# A nanobody against an SH3 domain-containing protein

The target is an SH3 domain-containing protein: MDVVVIEQHTSEYPNPIVLNQGDRVALGEMDDEFPNWIFVTTEAGVKGWAPIQYIDKSGCGSEGTLLHDYDAWELNTVVGEKLTVLFELNAWYRASRTNGETGWVPVRSVQPA

The starting nanobody, numbered sequentially along its chain, is: EVQLLESGGGEVQPGGSLRLSCAASGFTFSHRAMSWYRQAPGKQREWVSEIDKLGDTDYAESVKGRFTISRDNAKNTLYLQMSSLRAEDTAVYYCAKLRMDLGGYSPDHWGQGTLVTVKP

A model of the two together, with the target as the first chain:
Amino acid sequence: MDVVVIEQHTSEYPNPIVLNQGDRVALGEMDDEFPNWIFVTTEAGVKGWAPIQYIDKSGCGSEGTLLHDYDAWELNTVVGEKLTVLFELNAWYRASRTNGETGWVPVRSVQPA
Amino acid sequence: EVQLLESGGGEVQPGGSLRLSCAASGFTFSHRAMSWYRQAPGKQREWVSEIDKLGDTDYAESVKGRFTISRDNAKNTLYLQMSSLRAEDTAVYYCAKLRMDLGGYSPDHWGQGTLVTVKP
């Protein structure tokens, strides 16, 4: 599905969290703005948001293990830019530029082309 | 309209203490992570501390152990207790409202800032 950017999106994190299947993380708050994103912290102290669907929570609920590889890379967009949607998760798209770059954008920042 | 109004800045001797306040309005304060940033003359704005809606805190290494961020959700007010102040802490201090960015928290609104001057 092709979409066009209607609201500019800009991330301040040039080196976002990257997680591999099996990685353990400390679990923090759930976001109030976007559903099913949980704040995570690695043993090395790297922080970010991850989809709760990718996390197997421990019995105590304060830690989890990644079920999938995941990265928090976001696309920095401009209004009018065209993107190809790869999939939707938790009110975000994983999307691709024409140059092959992939990353996340909020669903609300785009509309069908 | 989101408004963030800092206060409590001033002049202080090295080793002294100040408490900054940020009065917030125009959003549900208790539902948002909040942060302090600072900008020294001739430098880029830098992150100082943040506090999430659960009260969990984080600090830049340069201020850890000396600064304490806190919030009073009943008064819609963010605080920064600064102690053991040093000359390098001289800066304009900014309150920031944060939004989720998948890499962490990103400021989406800023206060006007309050000047802290630590005498050499």

All structures and binding effects described here are inferred by computation, not measured.

## The CDR3 tip and the contacts of CDR1 and CDR2

Round 1. What does L102D/G103V do in the nanobody's CDR3?

Result: The pair is strongly disfavored by the calculation. Binder L102 lies against target W37, A72, E74, W92 and W104, whereas the variant cannot be placed reliably. A carboxylate among three tryptophans is probably costly, though the valine may share the blame. The starting design remains the baseline.

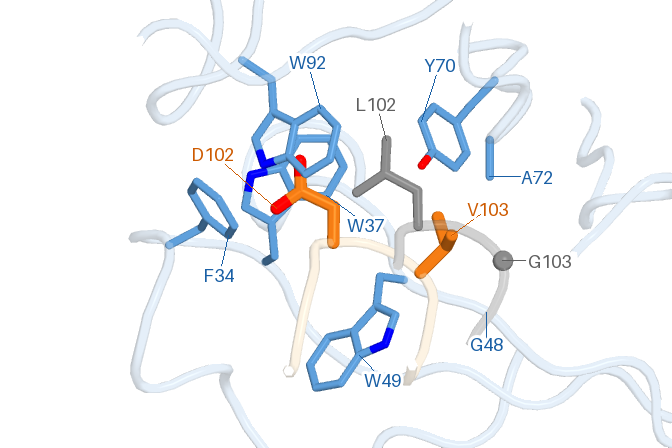
L102D/G103V laid onto the earlier pose, with old side chains gray, new ones orange, and target residues, including W37, W49 and W92, blue. The close-ups each come from a single predicted structure, whose polar contacts are dashed; the discussion ignores those that don't recur across predictions.

Round 2. How does D52N, in CDR2, compare with the baseline?

Result: It is predicted to bind more tightly. Binder D52 rests against target E29, bringing two negative charges together. Asparagine keeps the contact with a similar shape and no charge, which likely relieves repulsion. Although binder D58 loses its salt bridge to target K47, D52N joins the baseline.

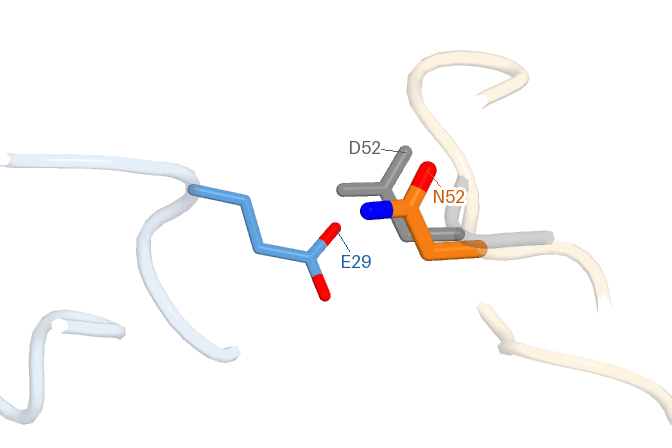
D52N beside target E29.

Round 3. What follows from H31Y/R32K in CDR1?

Result: The variant scores about level with the baseline and is not kept. Tyrosine only grazes target D32, on which the histidine rested. Binder R32's salt bridges to target D31 and E33 give way to one from lysine to target D32. Binder K53 loses its own bridge to that aspartate, while binder D58 regains target K47. These exchanges seem to cancel.

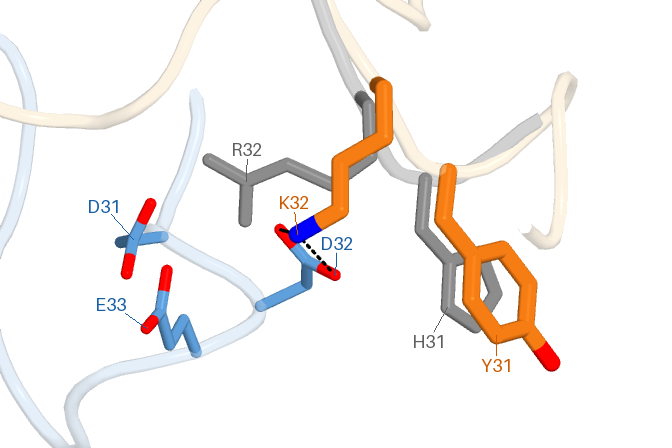
H31Y/R32K with target D31, D32 and E33.

Round 4. What happens with Y105L in CDR3?

Result: This mutation is expected to reduce affinity greatly. The binder's tyrosine lies against target W49, hydrogen-bonds to target E29 and makes a backbone hydrogen bond to target Y13. Leucine has neither the flat ring nor the hydroxyl, a plausible cause, although the variant yields no trustworthy pose to inspect.

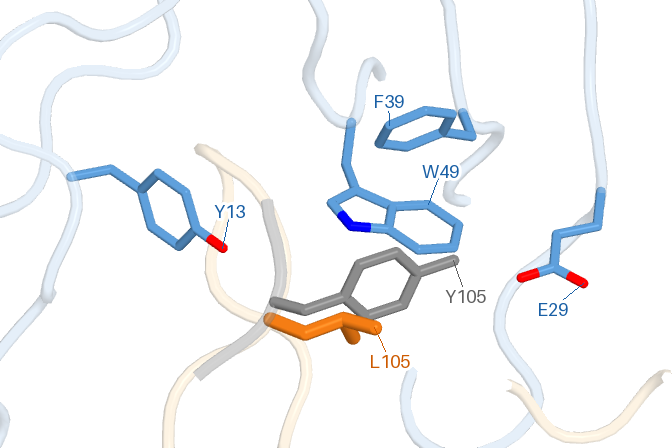
Y105L with target Y13, E29, F39 and W49.

Round 5. Where does D101F, also in CDR3, rank?

Result: Predicted affinity is essentially unchanged, so D101 stays. The aspartate touches target Y13 and sits near the negative charge of target E74. Phenylalanine removes that repulsion and spreads over target H9, T10, S11, Y13 and E74. However, binder positions 101 and 104 both lose backbone hydrogen bonds to target W49. This may offset the gains, which include new bonds from binder N52 and M100 to target E29 and E33, respectively.

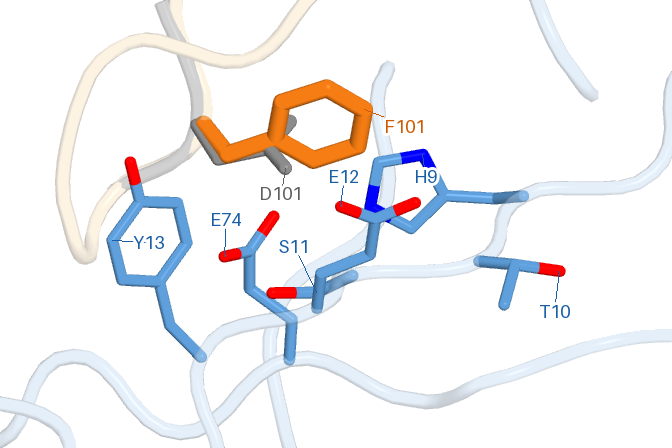
D101F with target H9 through Y13 and E74.

Round 6. What is the effect of H31K/S106V, which spans CDR1 and CDR3?

Result: The pair is expected to enhance affinity, and both mutations enter the baseline. Lysine leans on target D32 as histidine did, with a charge that should suit it. Valine keeps serine's contact with target E12 and adds nonpolar packing against target Y13. Binder K53 regains a backbone hydrogen bond to target E29, and binder D58 its salt bridge to target K47. Neither mutation can be credited alone.

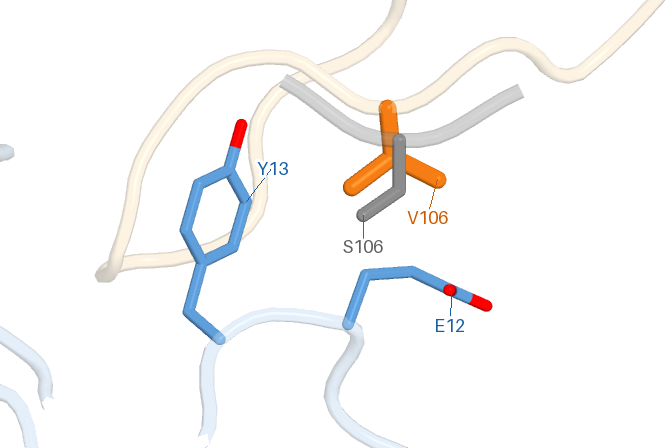
S106V with target E12 and Y13.

Round 7. How does K53Y fare in CDR2?

Result: It scores far below the baseline. Tyrosine preserves the contacts with target E29 and M30 but gives up lysine's packing and salt bridge with target D32, which binder K31 also stops touching. Binder R32 forms a bridge there instead, apparently an inadequate substitute. This acidic stretch seems to favor a positive charge at binder position 53.

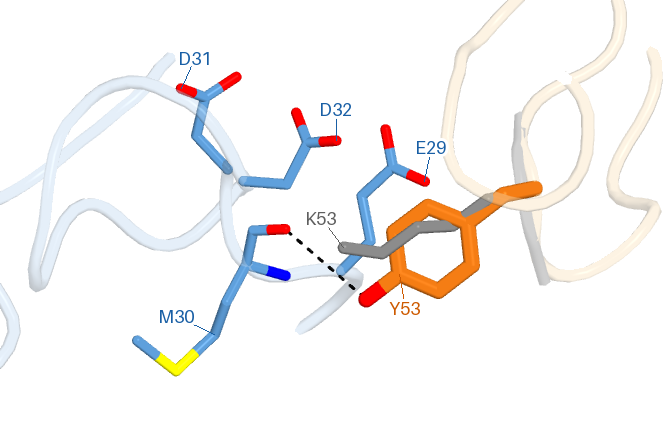
K53Y with target E29, M30, D31 and D32.

## Along the target's H9–Y13 loop

Round 8. What does D101Q make of its place beside this loop?

Result: The variant is predicted to bind much more tightly and becomes the baseline. Glutamine gives up aspartate's packing on target Y13, rests on target S11 and hydrogen-bonds to the backbone of target T10 and E12. Like phenylalanine, it removes the negative charge near target E74, but it also retains the backbone bond to target W49. That combination probably explains the difference.

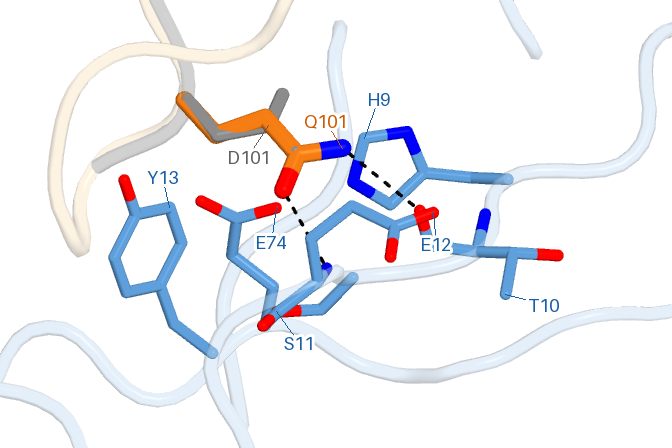
D101Q with target H9 through Y13 and E74.

Round 9. What if the baseline takes K31H/Q101E?

Result: The calculation disfavors the pair. Histidine still touches target D32. Glutamate contacts target H9, S11, E12 and Y13, but lacks the bond to target T10 and returns a negative charge to the vicinity of target E74. Renewed repulsion is a reasonable inference, though losing the lysine may also matter.

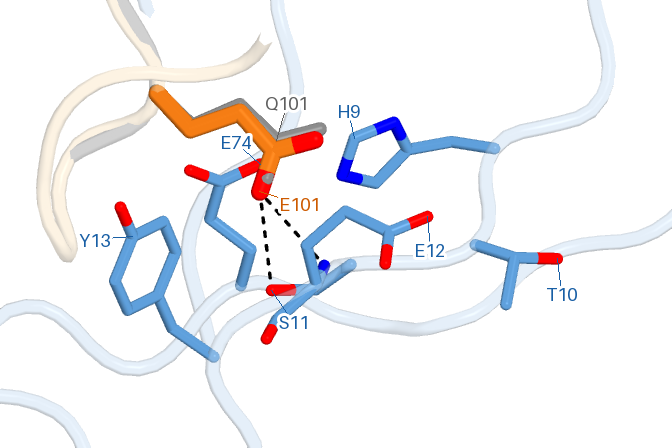
Q101E with the target's H9–Y13 loop and E74.

Round 10. How does the interface respond to Y105A?

Result: The variant is predicted to bind far more weakly. Alanine keeps the backbone hydrogen bond to target Y13 but cannot reach target F39, W49 or E29. Backbone bonds from binder K53 to target E29 and from binder Q101 to target W49 also disappear. Together with Y105L, this suggests that the site needs more than a nonpolar side chain, presumably tyrosine's ring, its hydroxyl or both.

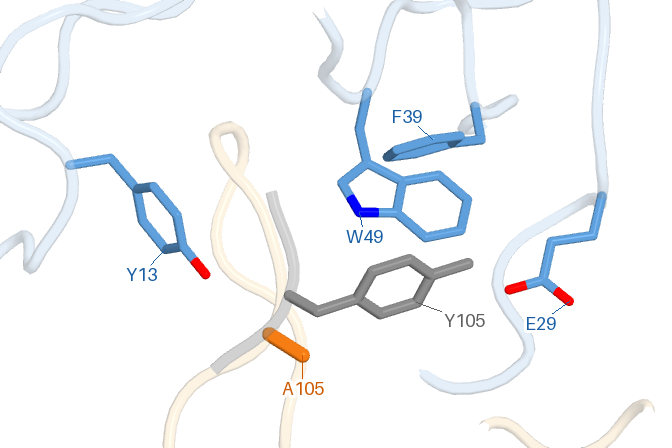
Y105A with target Y13, E29, F39 and W49.

## The acidic edge and the tryptophan-rich surface

Round 11. What comes of R32G in CDR1?

Result: It scores below the baseline. By this stage binder R32 only brushes target E33, and glycine makes no lasting contact. Binder K53 also loses its backbone bond to target E29. So faint a direct contact explains little; arginine may offer longer-range attraction to the acidic loop.

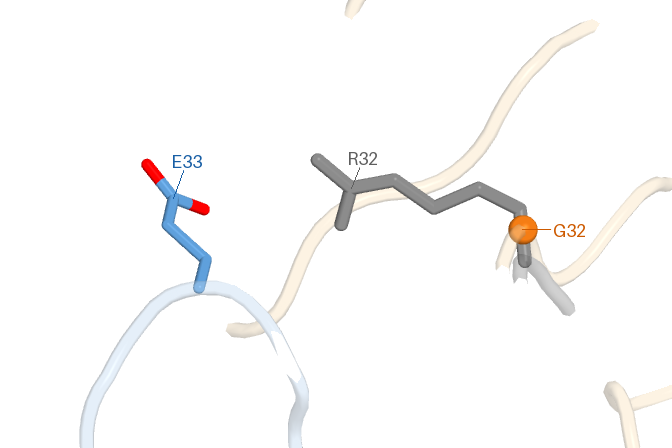
R32G near target E33.

Round 12. What does adding a side chain with G103L do?

Result: A large reduction in affinity is expected. Binder G103 sits lightly against target Y13, P16, K47, G48, A72 and E74, and leucine likewise makes only glancing contacts. Meanwhile binder Y105 leaves target F39, and binder K53 loses its backbone bond to target E29. The added bulk may shift CDR3 without gaining useful packing.

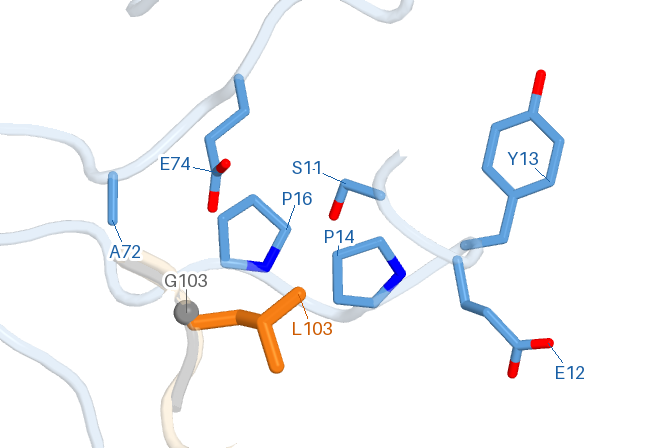
G103L with target residues including Y13, P14, P16, A72 and E74.

Round 13. Where does Q101K/L102I stand?

Result: It scores far below the baseline. Lysine touches target H9 and E74 and keeps the bonds to target T10 and W49, but loses the one to target E12. Isoleucine retains all of leucine's partners. Nearby, binder M100 parts from target W92, while binder G103 gains a backbone bond to target E74. Such modest changes do not fully explain the drop, and either mutation could be responsible.

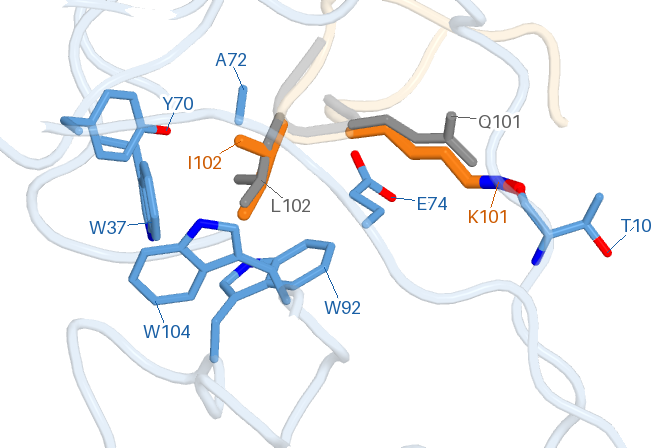
Q101K/L102I with target residues including T10, W37, E74, W92 and W104.

Round 14. And how about G103E/V106L?

Result: The pair is predicted to bind much more weakly. Glutamate meets target P14, N15 and P16 and hydrogen-bonds to the backbone of N15. Leucine trades valine's packing on target E12 and Y13 for faint contact with T10 and E12. Binder Q101 gains a bond to target S11 but loses the one to T10, binder M100 leaves target W92, and binder K53 loses its backbone bond to target E29. The new contacts may come at the expense of the loop's overall fit.

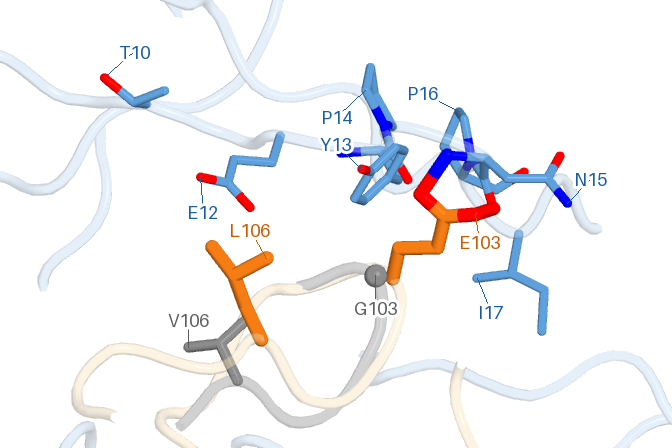
G103E/V106L with target T10 and E12 through I17.

Round 15. What does the calculation say about R32S/L102Y?

Result: It strongly disfavors the pair. No dependable bound arrangement emerges, so only the old contacts can guide us. Serine removes the charge near target E33, while tyrosine may be too large for leucine's place among target W37, W92 and W104. Their effects cannot be separated.

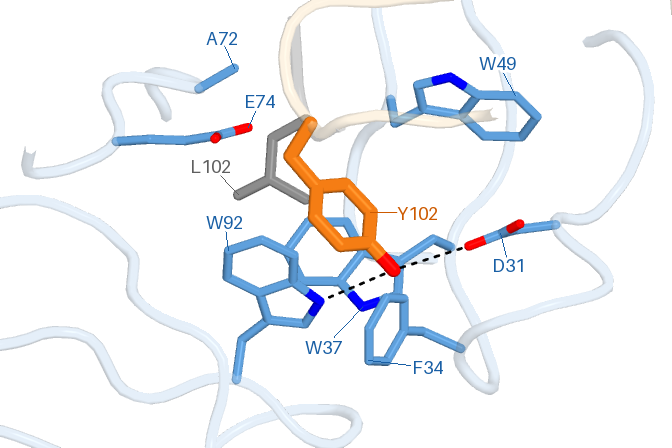
L102Y with target residues including F34, W37, W49 and W92.

Round 16. What happens when K31R/N52L alters CDR1 and CDR2 together?

Result: The combination is expected to reduce affinity sharply. Arginine still rests on target D32, and leucine on target E29. The losses appear in CDR3, where binder Q101 drops its backbone bond to target W49 and binder Y105 leaves target F39. A nonpolar leucine may suit the glutamate poorly, but the local contacts do not identify a cause.

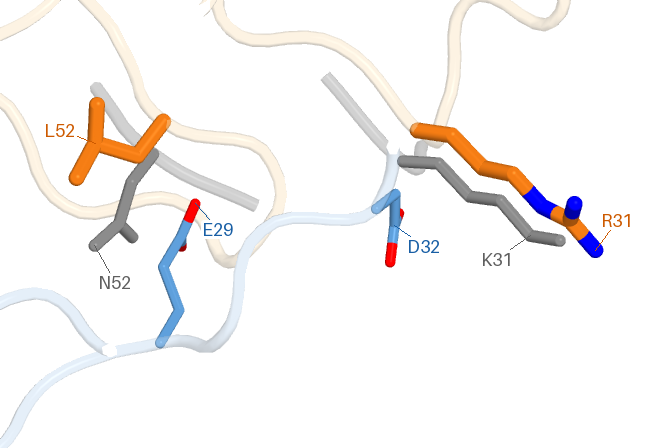
K31R/N52L with target E29 and D32.

Round 17. How does G104I, in CDR3, compare?

Result: It scores far below the baseline. Binder G104 lies close to target Y13, G48 and W49 with little direct contact, and the isoleucine variant cannot be positioned with confidence. Glycine probably permits a close approach or a backbone turn that a branched side chain obstructs.

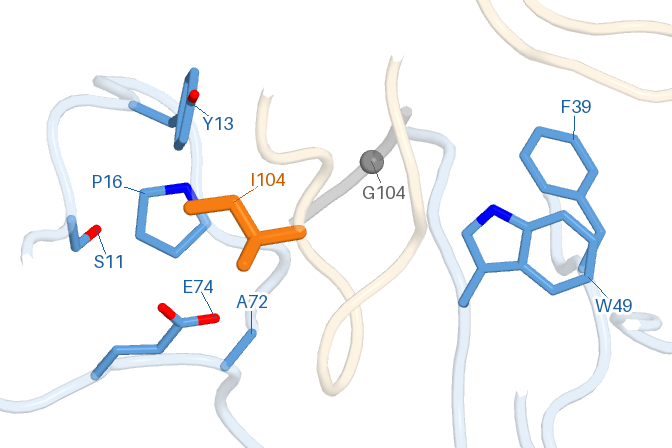
G104I with target residues including Y13, P16, F39 and W49.

Round 18. What does an aromatic ring do in CDR1 with R32Y?

Result: The variant is predicted to bind more weakly. Arginine's light touch on target E33 is lost, and tyrosine finds no stable partner. Since both glycine and tyrosine are disfavored here, charge seems a likelier explanation than size.

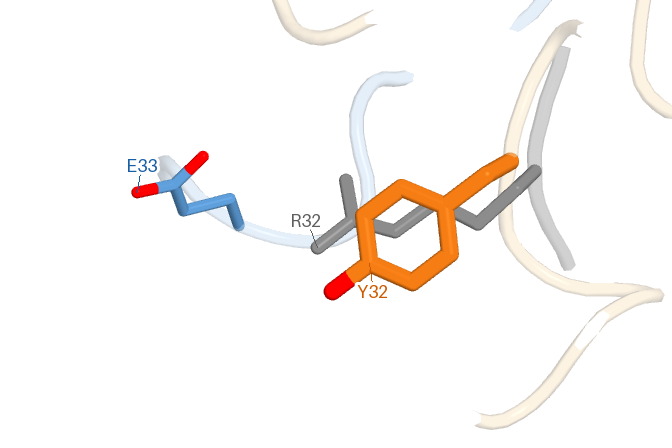
R32Y near target E33.

## The interface as a whole

The best design of the series carries H31K/D52N/D101Q/S106V and is predicted to bind much more tightly than the start, with a confidently modelled interface.

Its sequence is: EVQLLESGGGEVQPGGSLRLSCAASGFTFSKRAMSWYRQAPGKQREWVSEINKLGDTDYAESVKGRFTISRDNAKNTLYLQMSSLRAEDTAVYYCAKLRMQLGGYVPDHWGQGTLVTVKP

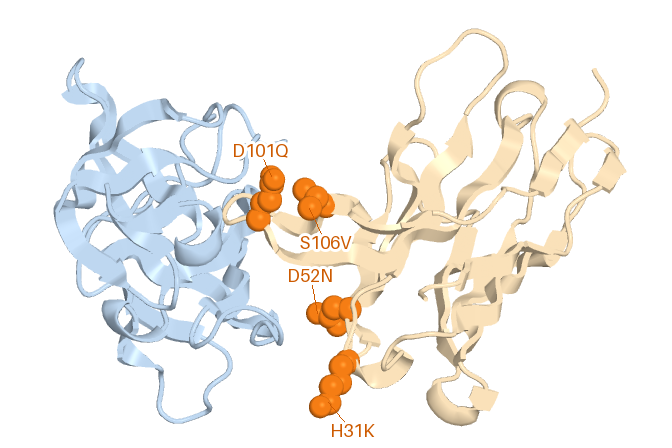
The final complex, with the target pale blue, the binder pale orange and the side chains that differ from the start as orange spheres.

What does this target want from a binder? The predictions favor a hydrophobic CDR3 core. Binder M100 covers target F34, W37, W49 and W92, binder L102 sits among target W37, W92 and W104, and binder Y105 lies on target F39 and W49 while bonding to E29. Glycine is favored at binder positions 103 and 104, despite its sparse contacts.

Around that core, the predictions favor neutral amides at binder positions 52 and 101: asparagine beside target E29, and glutamine reaching the backbone of target T10 and E12. Facing the target's acidic D31–E33 stretch, they favor positive charge, most clearly binder K53 and also R32. Binder K31 and V106 are supported as a pair.

The calculations argue against acids near target E29 or E74, bulk in place of the two glycines, and replacing binder Y105 with an aliphatic residue or K53 and R32 with neutral ones. Every variant that alters binder L102 is also strongly disfavored, although each carries a second mutation, so leucine remains the best-supported choice there.